Nanobody designs against a Rodentolepis nana 14-3-3 protein

The target is a 14-3-3 domain-containing protein from Rodentolepis nana.

Target sequence: MRYQSEVDTTNEEFKEKAREAYNEASSVASEVLSATNPVRLGLALNHSVFLYEIADDHKAACDMAHATLQEAVANLSETKKEGQPEVCIILQLLRDNLSIWSTDSVEDE

Starting nanobody, numbered sequentially along the chain: DVQLVESGGGSVQAGGSLRLSCAASGKTFLIGTMGWFRQAPGKEREGVAAGFPIVDVFYYADSVKGRFTVSLDNAENTVYLQMNSLKPEDTALYYCAARRPGGYLGLNPDDADYWGQGTQVTVSS

The predicted pose of the binder on its target:
Amino acid sequence: MRYQSEVDTTNEEFKEKAREAYNEASSVASEVLSATNPVRLGLALNHSVFLYEIADDHKAACDMAHATLQEAVANLSETKKEGQPEVCIILQLLRDNLSIWSTDSVEDE
Amino acid sequence: DVQLVESGGGSVQAGGSLRLSCAASGKTFLIGTMGWFRQAPGKEREGVAAGFPIVDVFYYADSVKGRFTVSLDNAENTVYLQMNSLKPEDTALYYCAARRPGGYLGLNPDDADYWGQGTQVTVSS
């Protein structure tokens, strides 16, 4: 029984397709959705995790999470009340990820 | 905190088509990757399709490539599995599953965080 190669090849093609789709989706979201929109924030969370965990691009992941947080926080005082619990949860998840990711990049084993 | 409910299963003759639905509710922003899985009688659960619903990118098992297609309805938080050219060997209990952000749910069922209850698909020869 074979255990490899087929999965590796499929994973690389899948990763490239996902990378392109995330890039396109994030570009569109930043143009048409507000910085505190839960859909845009959820996309940014997922995109940054894809970059960190799957694409292994830790700098891009951290940059995206940080920029997303900065812009969202700057606009919170103007945000409507409905949908705010989801926004706060997503922002906290972004903060948690940044904390974990900066520890991983700075701390030796 | 995430619930997944499948529907759309049924019986069909070989060569026919079915469309399964997986409705997500709860804190759906906690879905990073998701997939469709199936379990035939006497067999282990196997992955059919998996990917990133938020960006509509999916990977398929070789046994279903070209016949099965995942699609989305973001307004309804629903993922569909369109199954065409069905064969008797596609007879199984079909599940949708999801994994939180921070991990990857491929075609390996052990990686899922959330499961639906399943919907039966029966393909007669």

All structures and binding effects here are computed predictions, so experiments might show something different.

1. Q: The starting nanobody is the first reference, the best design so far. How does p.Lys27Arg, in its CDR1 loop, compare?
A: Predicted binding is essentially unchanged. Lys27 only grazes the target's Ile89, whereas arginine rests against it. The replacement keeps a long, positively charged side chain, and the closer contact brings no clear benefit, so the reference keeps lysine.

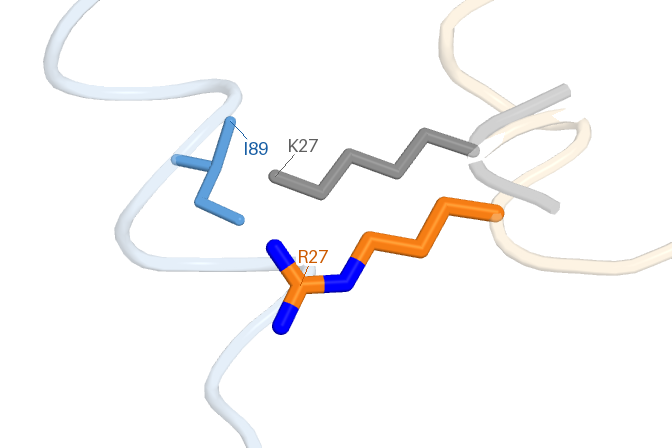
The p.Lys27Arg site beside target Ile89, with the old side chain in gray, the new one in orange and target residues in blue. Here and below, any dashes link polar atoms that lie close in one sampled model; some don't hold up in repeat predictions, and the text doesn't count them.

2. Q: What is the effect of p.Tyr59Gln in the binder's CDR2?
A: It is predicted to strengthen binding greatly. Tyr59 lies against the target's Thr10 and Phe14, while glutamine keeps only Phe14. A lost contact does not explain such a gain, though a slimmer, flexible polar side chain may fit beside this helix more easily than a rigid ring. This design becomes the reference, and Gln59 is carried forward.

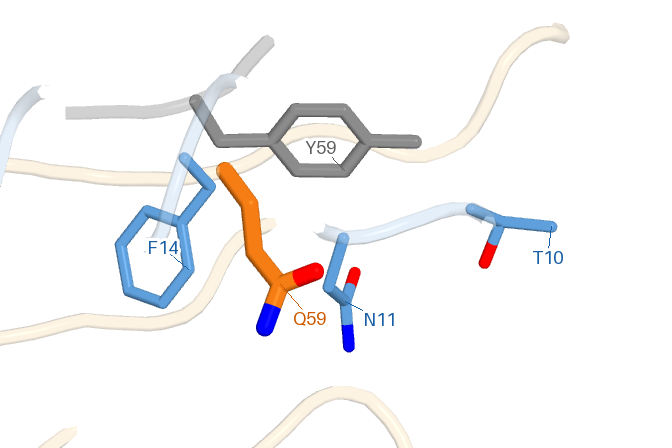
The p.Tyr59Gln replacement with target Thr10, Asn11 and Phe14.

3. Q: How does the design with p.Phe52Tyr, also in CDR2, fare?
A: It is expected to reduce affinity sharply. Phe52 sits in a hydrophobic cluster formed by the target's Phe14, Tyr22, Phe50 and Ile54. Tyrosine gains Ala18 but loses target Ile54. Elsewhere, the binder's own Ile54 leaves target Asn46, and binder Phe29 picks up target Ile90. The added hydroxyl is probably hard to accommodate among these nonpolar surfaces and nudges the loop aside. Phe52 stays.

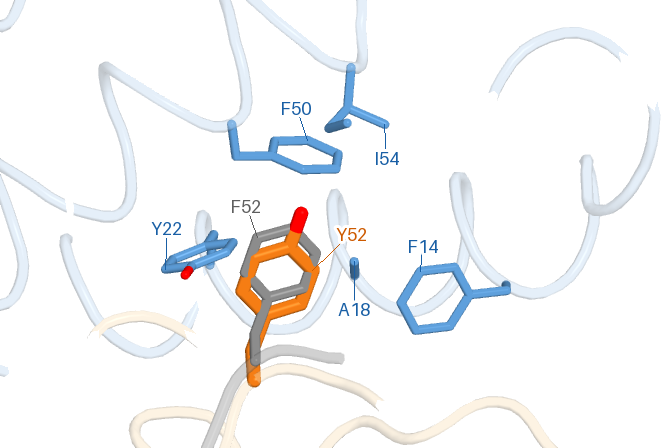
The p.Phe52Tyr replacement among target Phe14, Ala18, Tyr22, Phe50 and Ile54.

4. Q: What happens with p.Phe29Trp in CDR1?
A: The replacement is computed to be unfavorable. In the reference, Phe29 leans on the target's Glu86 and Ile89, but tryptophan retains only Ile89. Its larger double ring may be unable to settle against this helix in the same way, so the extra hydrophobic surface is not put to use. The reference is unchanged.

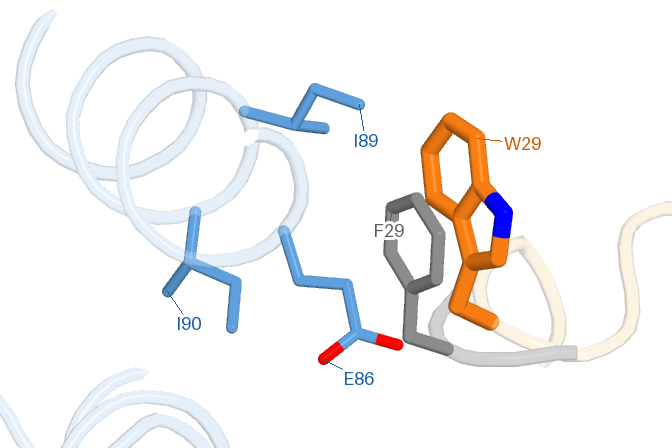
The p.Phe29Trp replacement near target Glu86, Ile89 and Ile90.

5. Q: In CDR3, how does p.Pro101Phe compare with the reference?
A: This design is inferior by the score. Proline and phenylalanine both meet the target's Leu45, so the contacts alone do not account for the difference. Proline's ring restricts the backbone, and one possibility is that the loop needs this restraint more than it needs a larger side chain. Pro101 is retained.

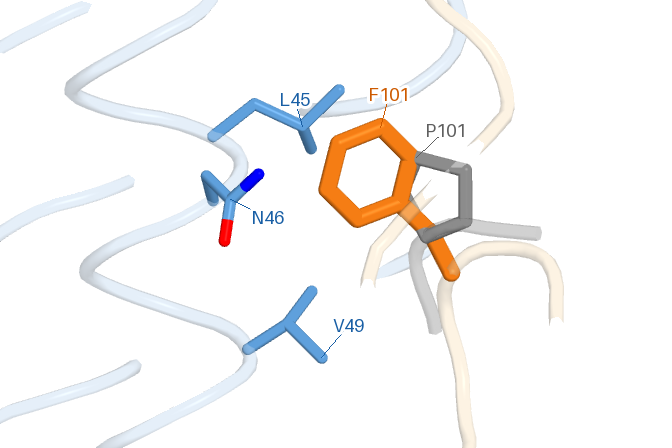
The p.Pro101Phe replacement with target Leu45, Asn46 and Val49.

6. Q: What does p.Gly102Ser do at the next position in CDR3?
A: It is expected to enhance affinity. Gly102 brushes the target's Val49, Glu53 and Asn97, and serine brushes just the last two. The notable change is next door, where the backbone of binder Pro101 gains a hydrogen bond to target Asn97. Serine allows fewer backbone conformations than glycine and may hold the loop in a shape suited to that bond. The new reference carries both Gln59 and Ser102.

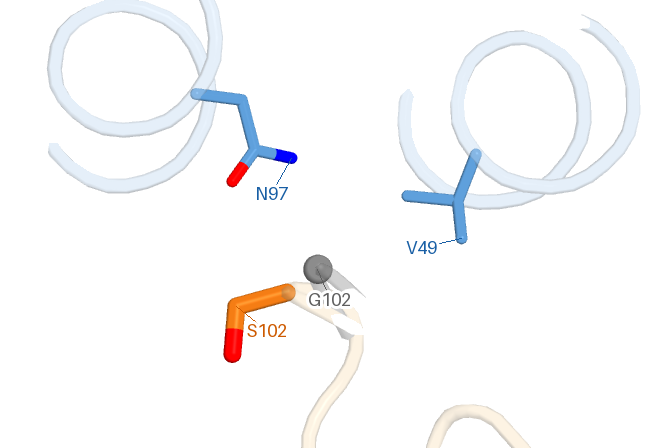
The p.Gly102Ser replacement with target Val49 and Asn97.

7. Q: How does p.Val57Arg in CDR2 affect the design?
A: The computed effect is about neutral. Val57 nestles against the target's Phe14, Lys17 and Ala18. Arginine gives up Phe14, keeps the other two, reaches Ala21 and forms a hydrogen bond to the backbone of Lys17. Its long carbon chain can provide packing much as valine does, and the gains appear to offset the loss. Val57 remains in the reference.

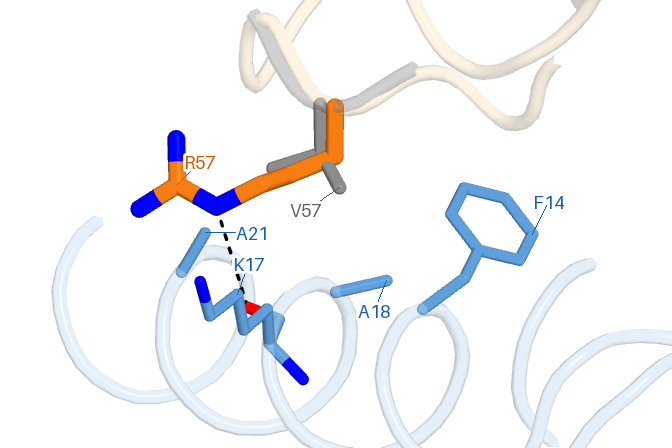
The p.Val57Arg replacement alongside target Phe14, Lys17, Ala18 and Ala21.

8. Q: What follows from p.Gly51Glu in CDR2?
A: Binding is predicted to weaken greatly. Gly51 makes only faint contact with the target's Phe14, and with glutamate the complex has no reliably predicted arrangement, so no new contacts can be described. A charged side chain where there was none might crowd the interface or distort the loop that carries binder Phe52, but this is conjecture. Glycine stays.

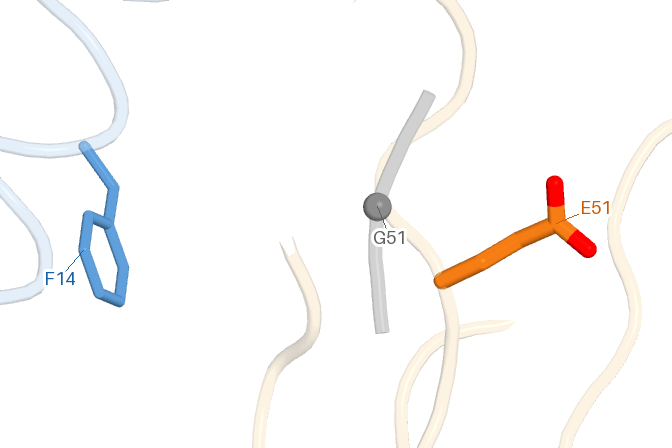
The p.Gly51Glu site with target Phe14.

9. Q: How does p.Phe58Val, further along CDR2, turn out?
A: It is computed to be strongly unfavorable. Either residue hardly meets the target's Phe14, yet contacts change across the interface. Binder Phe29 loses target Ile89, binder Phe52 trades target Ile54 for Ala18, and binder Ile54 loses target Asn46. A new hydrogen bond from binder Gln59 to target Asn11 does not compensate. The ring of Phe58 may support the shape of the loop, positioning other residues for contact, and it is kept.

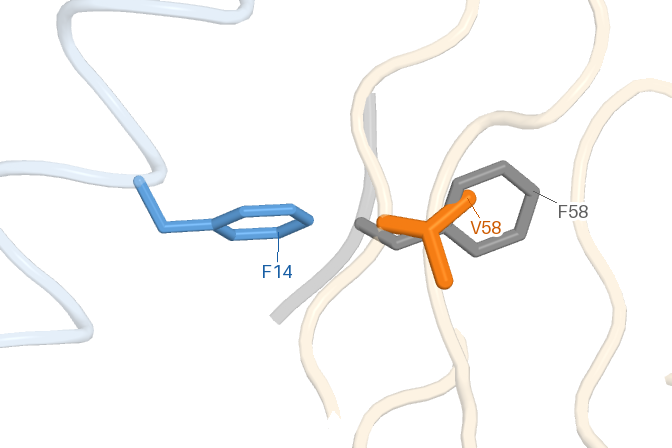
The p.Phe58Val replacement with target Phe14.

10. Q: Back in CDR1, what is the result of p.Phe29Leu?
A: Expected affinity is about the same as the reference's. Of the two target residues that Phe29 rests on, leucine keeps Glu86 and lets go of Ile89. Together with the tryptophan design, this suggests that a moderately sized hydrophobic side chain suffices and that it need not be aromatic. With no clear gain, Phe29 stays.

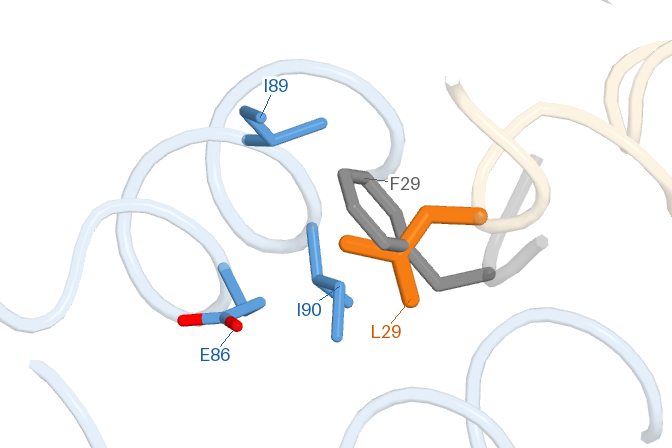
The p.Phe29Leu replacement near target Glu86, Ile89 and Ile90.

11. Q: What does p.Gln59Tyr do in CDR2, now that Ser102 is present?
A: Restoring tyrosine is predicted to weaken binding. Both side chains lie against the target's Phe14, and tyrosine does not recover its earlier contact with Thr10. The contacts again offer little explanation, but glutamine is preferred with either glycine or serine at binder position 102. The reference keeps Gln59.

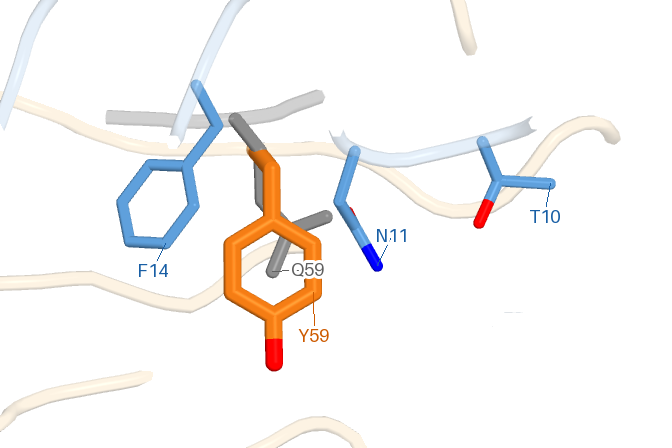
The p.Gln59Tyr replacement with target Thr10, Asn11 and Phe14.

12. Q: How does p.Tyr104Phe in CDR3 compare?
A: The two designs are about level by the score. Tyrosine and phenylalanine both fit against the target's Phe14, Glu53 and Ile54. Removing the hydroxyl leaves these contacts intact, which suggests that the aromatic ring does the work at this position. Tyr104 is retained.

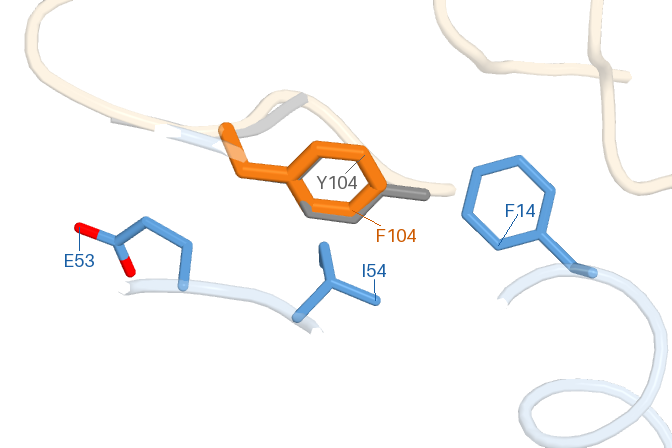
The p.Tyr104Phe replacement with target Phe14, Glu53 and Ile54.

13. Q: What is the effect of p.Pro101Ile in CDR3?
A: A reduction in affinity is expected. Pro101 contacts the target's Leu45 and makes the backbone hydrogen bond to Asn97. Isoleucine loses both and meets target Val49, Ile100 and Trp101 instead. CDR2 is affected too: binder Phe52 loses target Ile54, and binder Ile54 loses target Tyr22 and Leu43. The binder appears to shift on the target. As with phenylalanine, a larger hydrophobic side chain seems a poor substitute for proline's compact, restraining ring, so Pro101 stays.

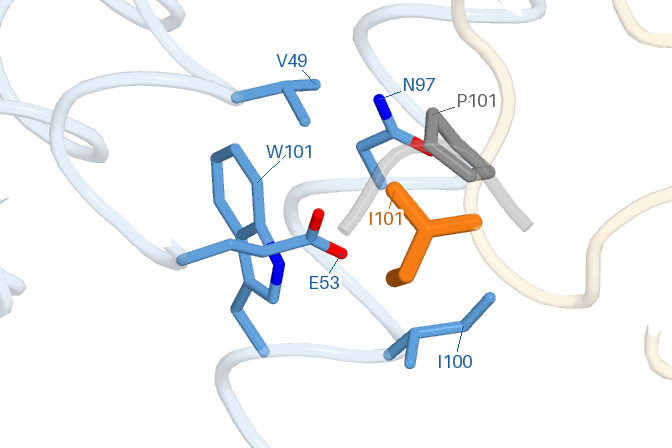
The p.Pro101Ile replacement, with the old binder laid onto the new pose, near target Val49, Glu53, Asn97, Ile100 and Trp101.

14. Q: How does the design with p.Leu30Tyr in CDR1 fare?
A: Predicted binding shows no clear change. Leu30 just skims the target's Ile89 and Leu93, while the larger tyrosine presses against both. Binder Gln59 also gains a hydrogen bond to target Asn11. There is evidently room for a ring here, though the contacts do not explain why filling it brings no benefit. The reference keeps Leu30.

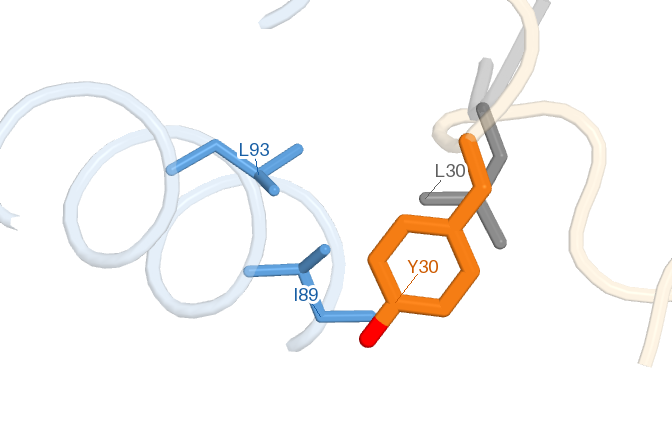
The p.Leu30Tyr replacement with target Ile89 and Leu93.

15. Q: What happens with p.Val57Ala in CDR2?
A: This replacement is computed to be unfavorable. Alanine still reaches the target's Phe14 and Ala18 but loses valine's packing against Lys17, although the backbone of binder Asp56 gains a hydrogen bond to that lysine. Valine and arginine both lie against Lys17 and fare similarly, so the position probably needs more side chain than a single methyl group. Val57 stays.

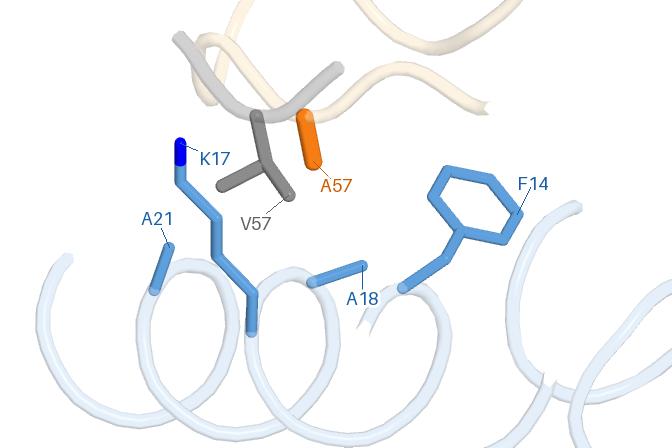
The p.Val57Ala replacement alongside target Phe14, Lys17, Ala18 and Ala21.

16. Q: What does p.Gly103Arg do in CDR3?
A: It is predicted to weaken binding. Gly103 lightly touches the target's Val49 and Glu53. Arginine lies against Glu53 and forms a salt bridge with it, and binder Phe52 gains target Ala18. However, the backbone hydrogen bond from binder Pro101 to target Asn97 disappears. Making room for arginine may alter the loop at a cost that the charge pairing cannot repay. Gly103 is kept.

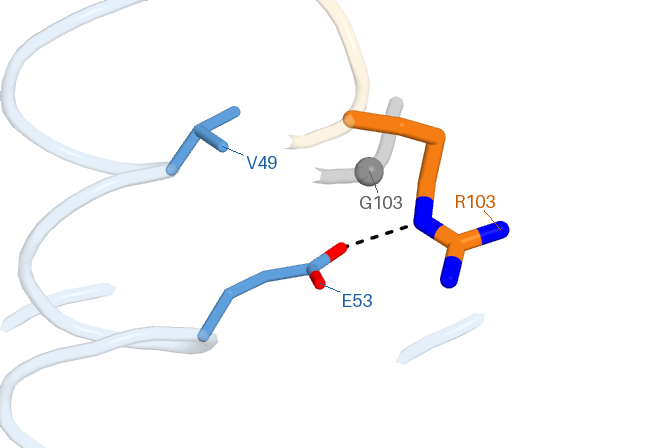
The p.Gly103Arg replacement with target Val49 and Glu53.

17. Q: How does p.Gly103Tyr, at the same CDR3 position, compare?
A: By the score, it is inferior to the reference. Despite its size, tyrosine makes only glancing contact with the target's Val49, Glu53 and Ile100. Binder Ser102 gains a hydrogen bond to target Asn97, but the one from the Pro101 backbone is lost, as it is with arginine. Both results suggest that the loop depends on glycine's small size or backbone freedom here. The reference is unchanged.

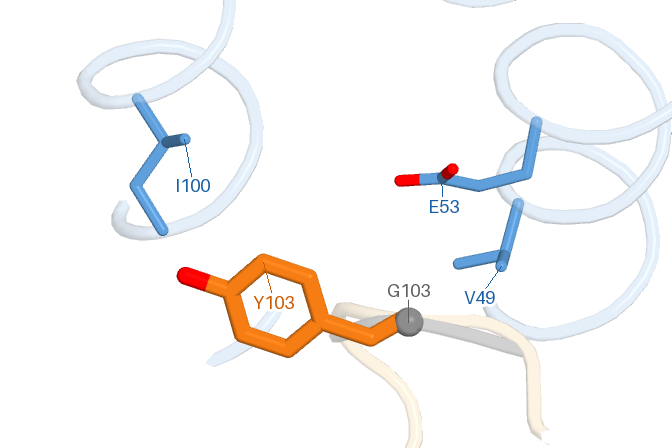
The p.Gly103Tyr replacement with target Val49, Glu53 and Ile100.

The best design overall combines p.Tyr59Gln and p.Gly102Ser. It is predicted to bind much more strongly than the starting nanobody, and its interface is modelled with confidence.

Final sequence: DVQLVESGGGSVQAGGSLRLSCAASGKTFLIGTMGWFRQAPGKEREGVAAGFPIVDVFQYADSVKGRFTVSLDNAENTVYLQMNSLKPEDTALYYCAARRPSGYLGLNPDDADYWGQGTQVTVSS

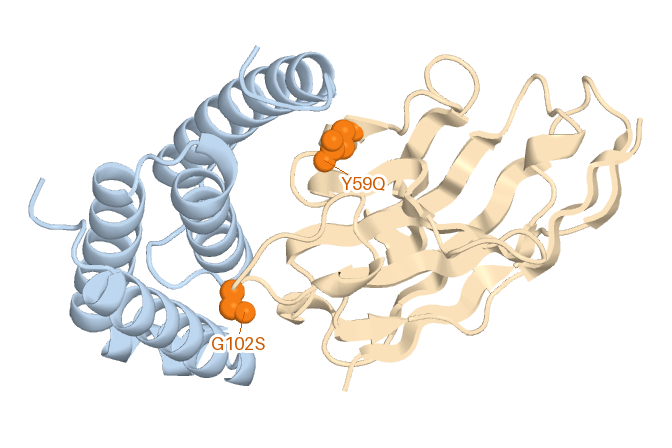
The whole final complex, with the target in pale blue, the binder in pale orange and the side chains that differ from the start as orange spheres.

For this target, the predictions favor a mainly hydrophobic CDR2 laid against its helices. Binder position 52 does best with phenylalanine, set among target Phe14, Tyr22, Phe50 and Ile54. Binder Ile54 and Val55, neither of which is varied here, add packing around target Tyr22. Position 57 needs enough side chain to lie against target Lys17, as valine and arginine do, and position 59 prefers glutamine to tyrosine beside target Phe14.

In CDR3, the predictions favor Pro101, Ser102 and Gly103, which together place proline against target Leu45 and allow its backbone hydrogen bond to Asn97. Position 104 accepts either tyrosine or phenylalanine against target Phe14, Glu53 and Ile54. In CDR1, phenylalanine or leucine suits position 29 near target Glu86, while extra packing from positions 27 and 30 offers no clear advantage.

The predictions argue most strongly against a hydroxyl on the ring at binder position 52, glutamate in place of Gly51 and valine in place of Phe58, even though the last two positions hardly contact the target. They also disfavor tryptophan at 29, alanine at 57, larger hydrophobic residues at 101 and bulky side chains at 103, even one that forms a salt bridge.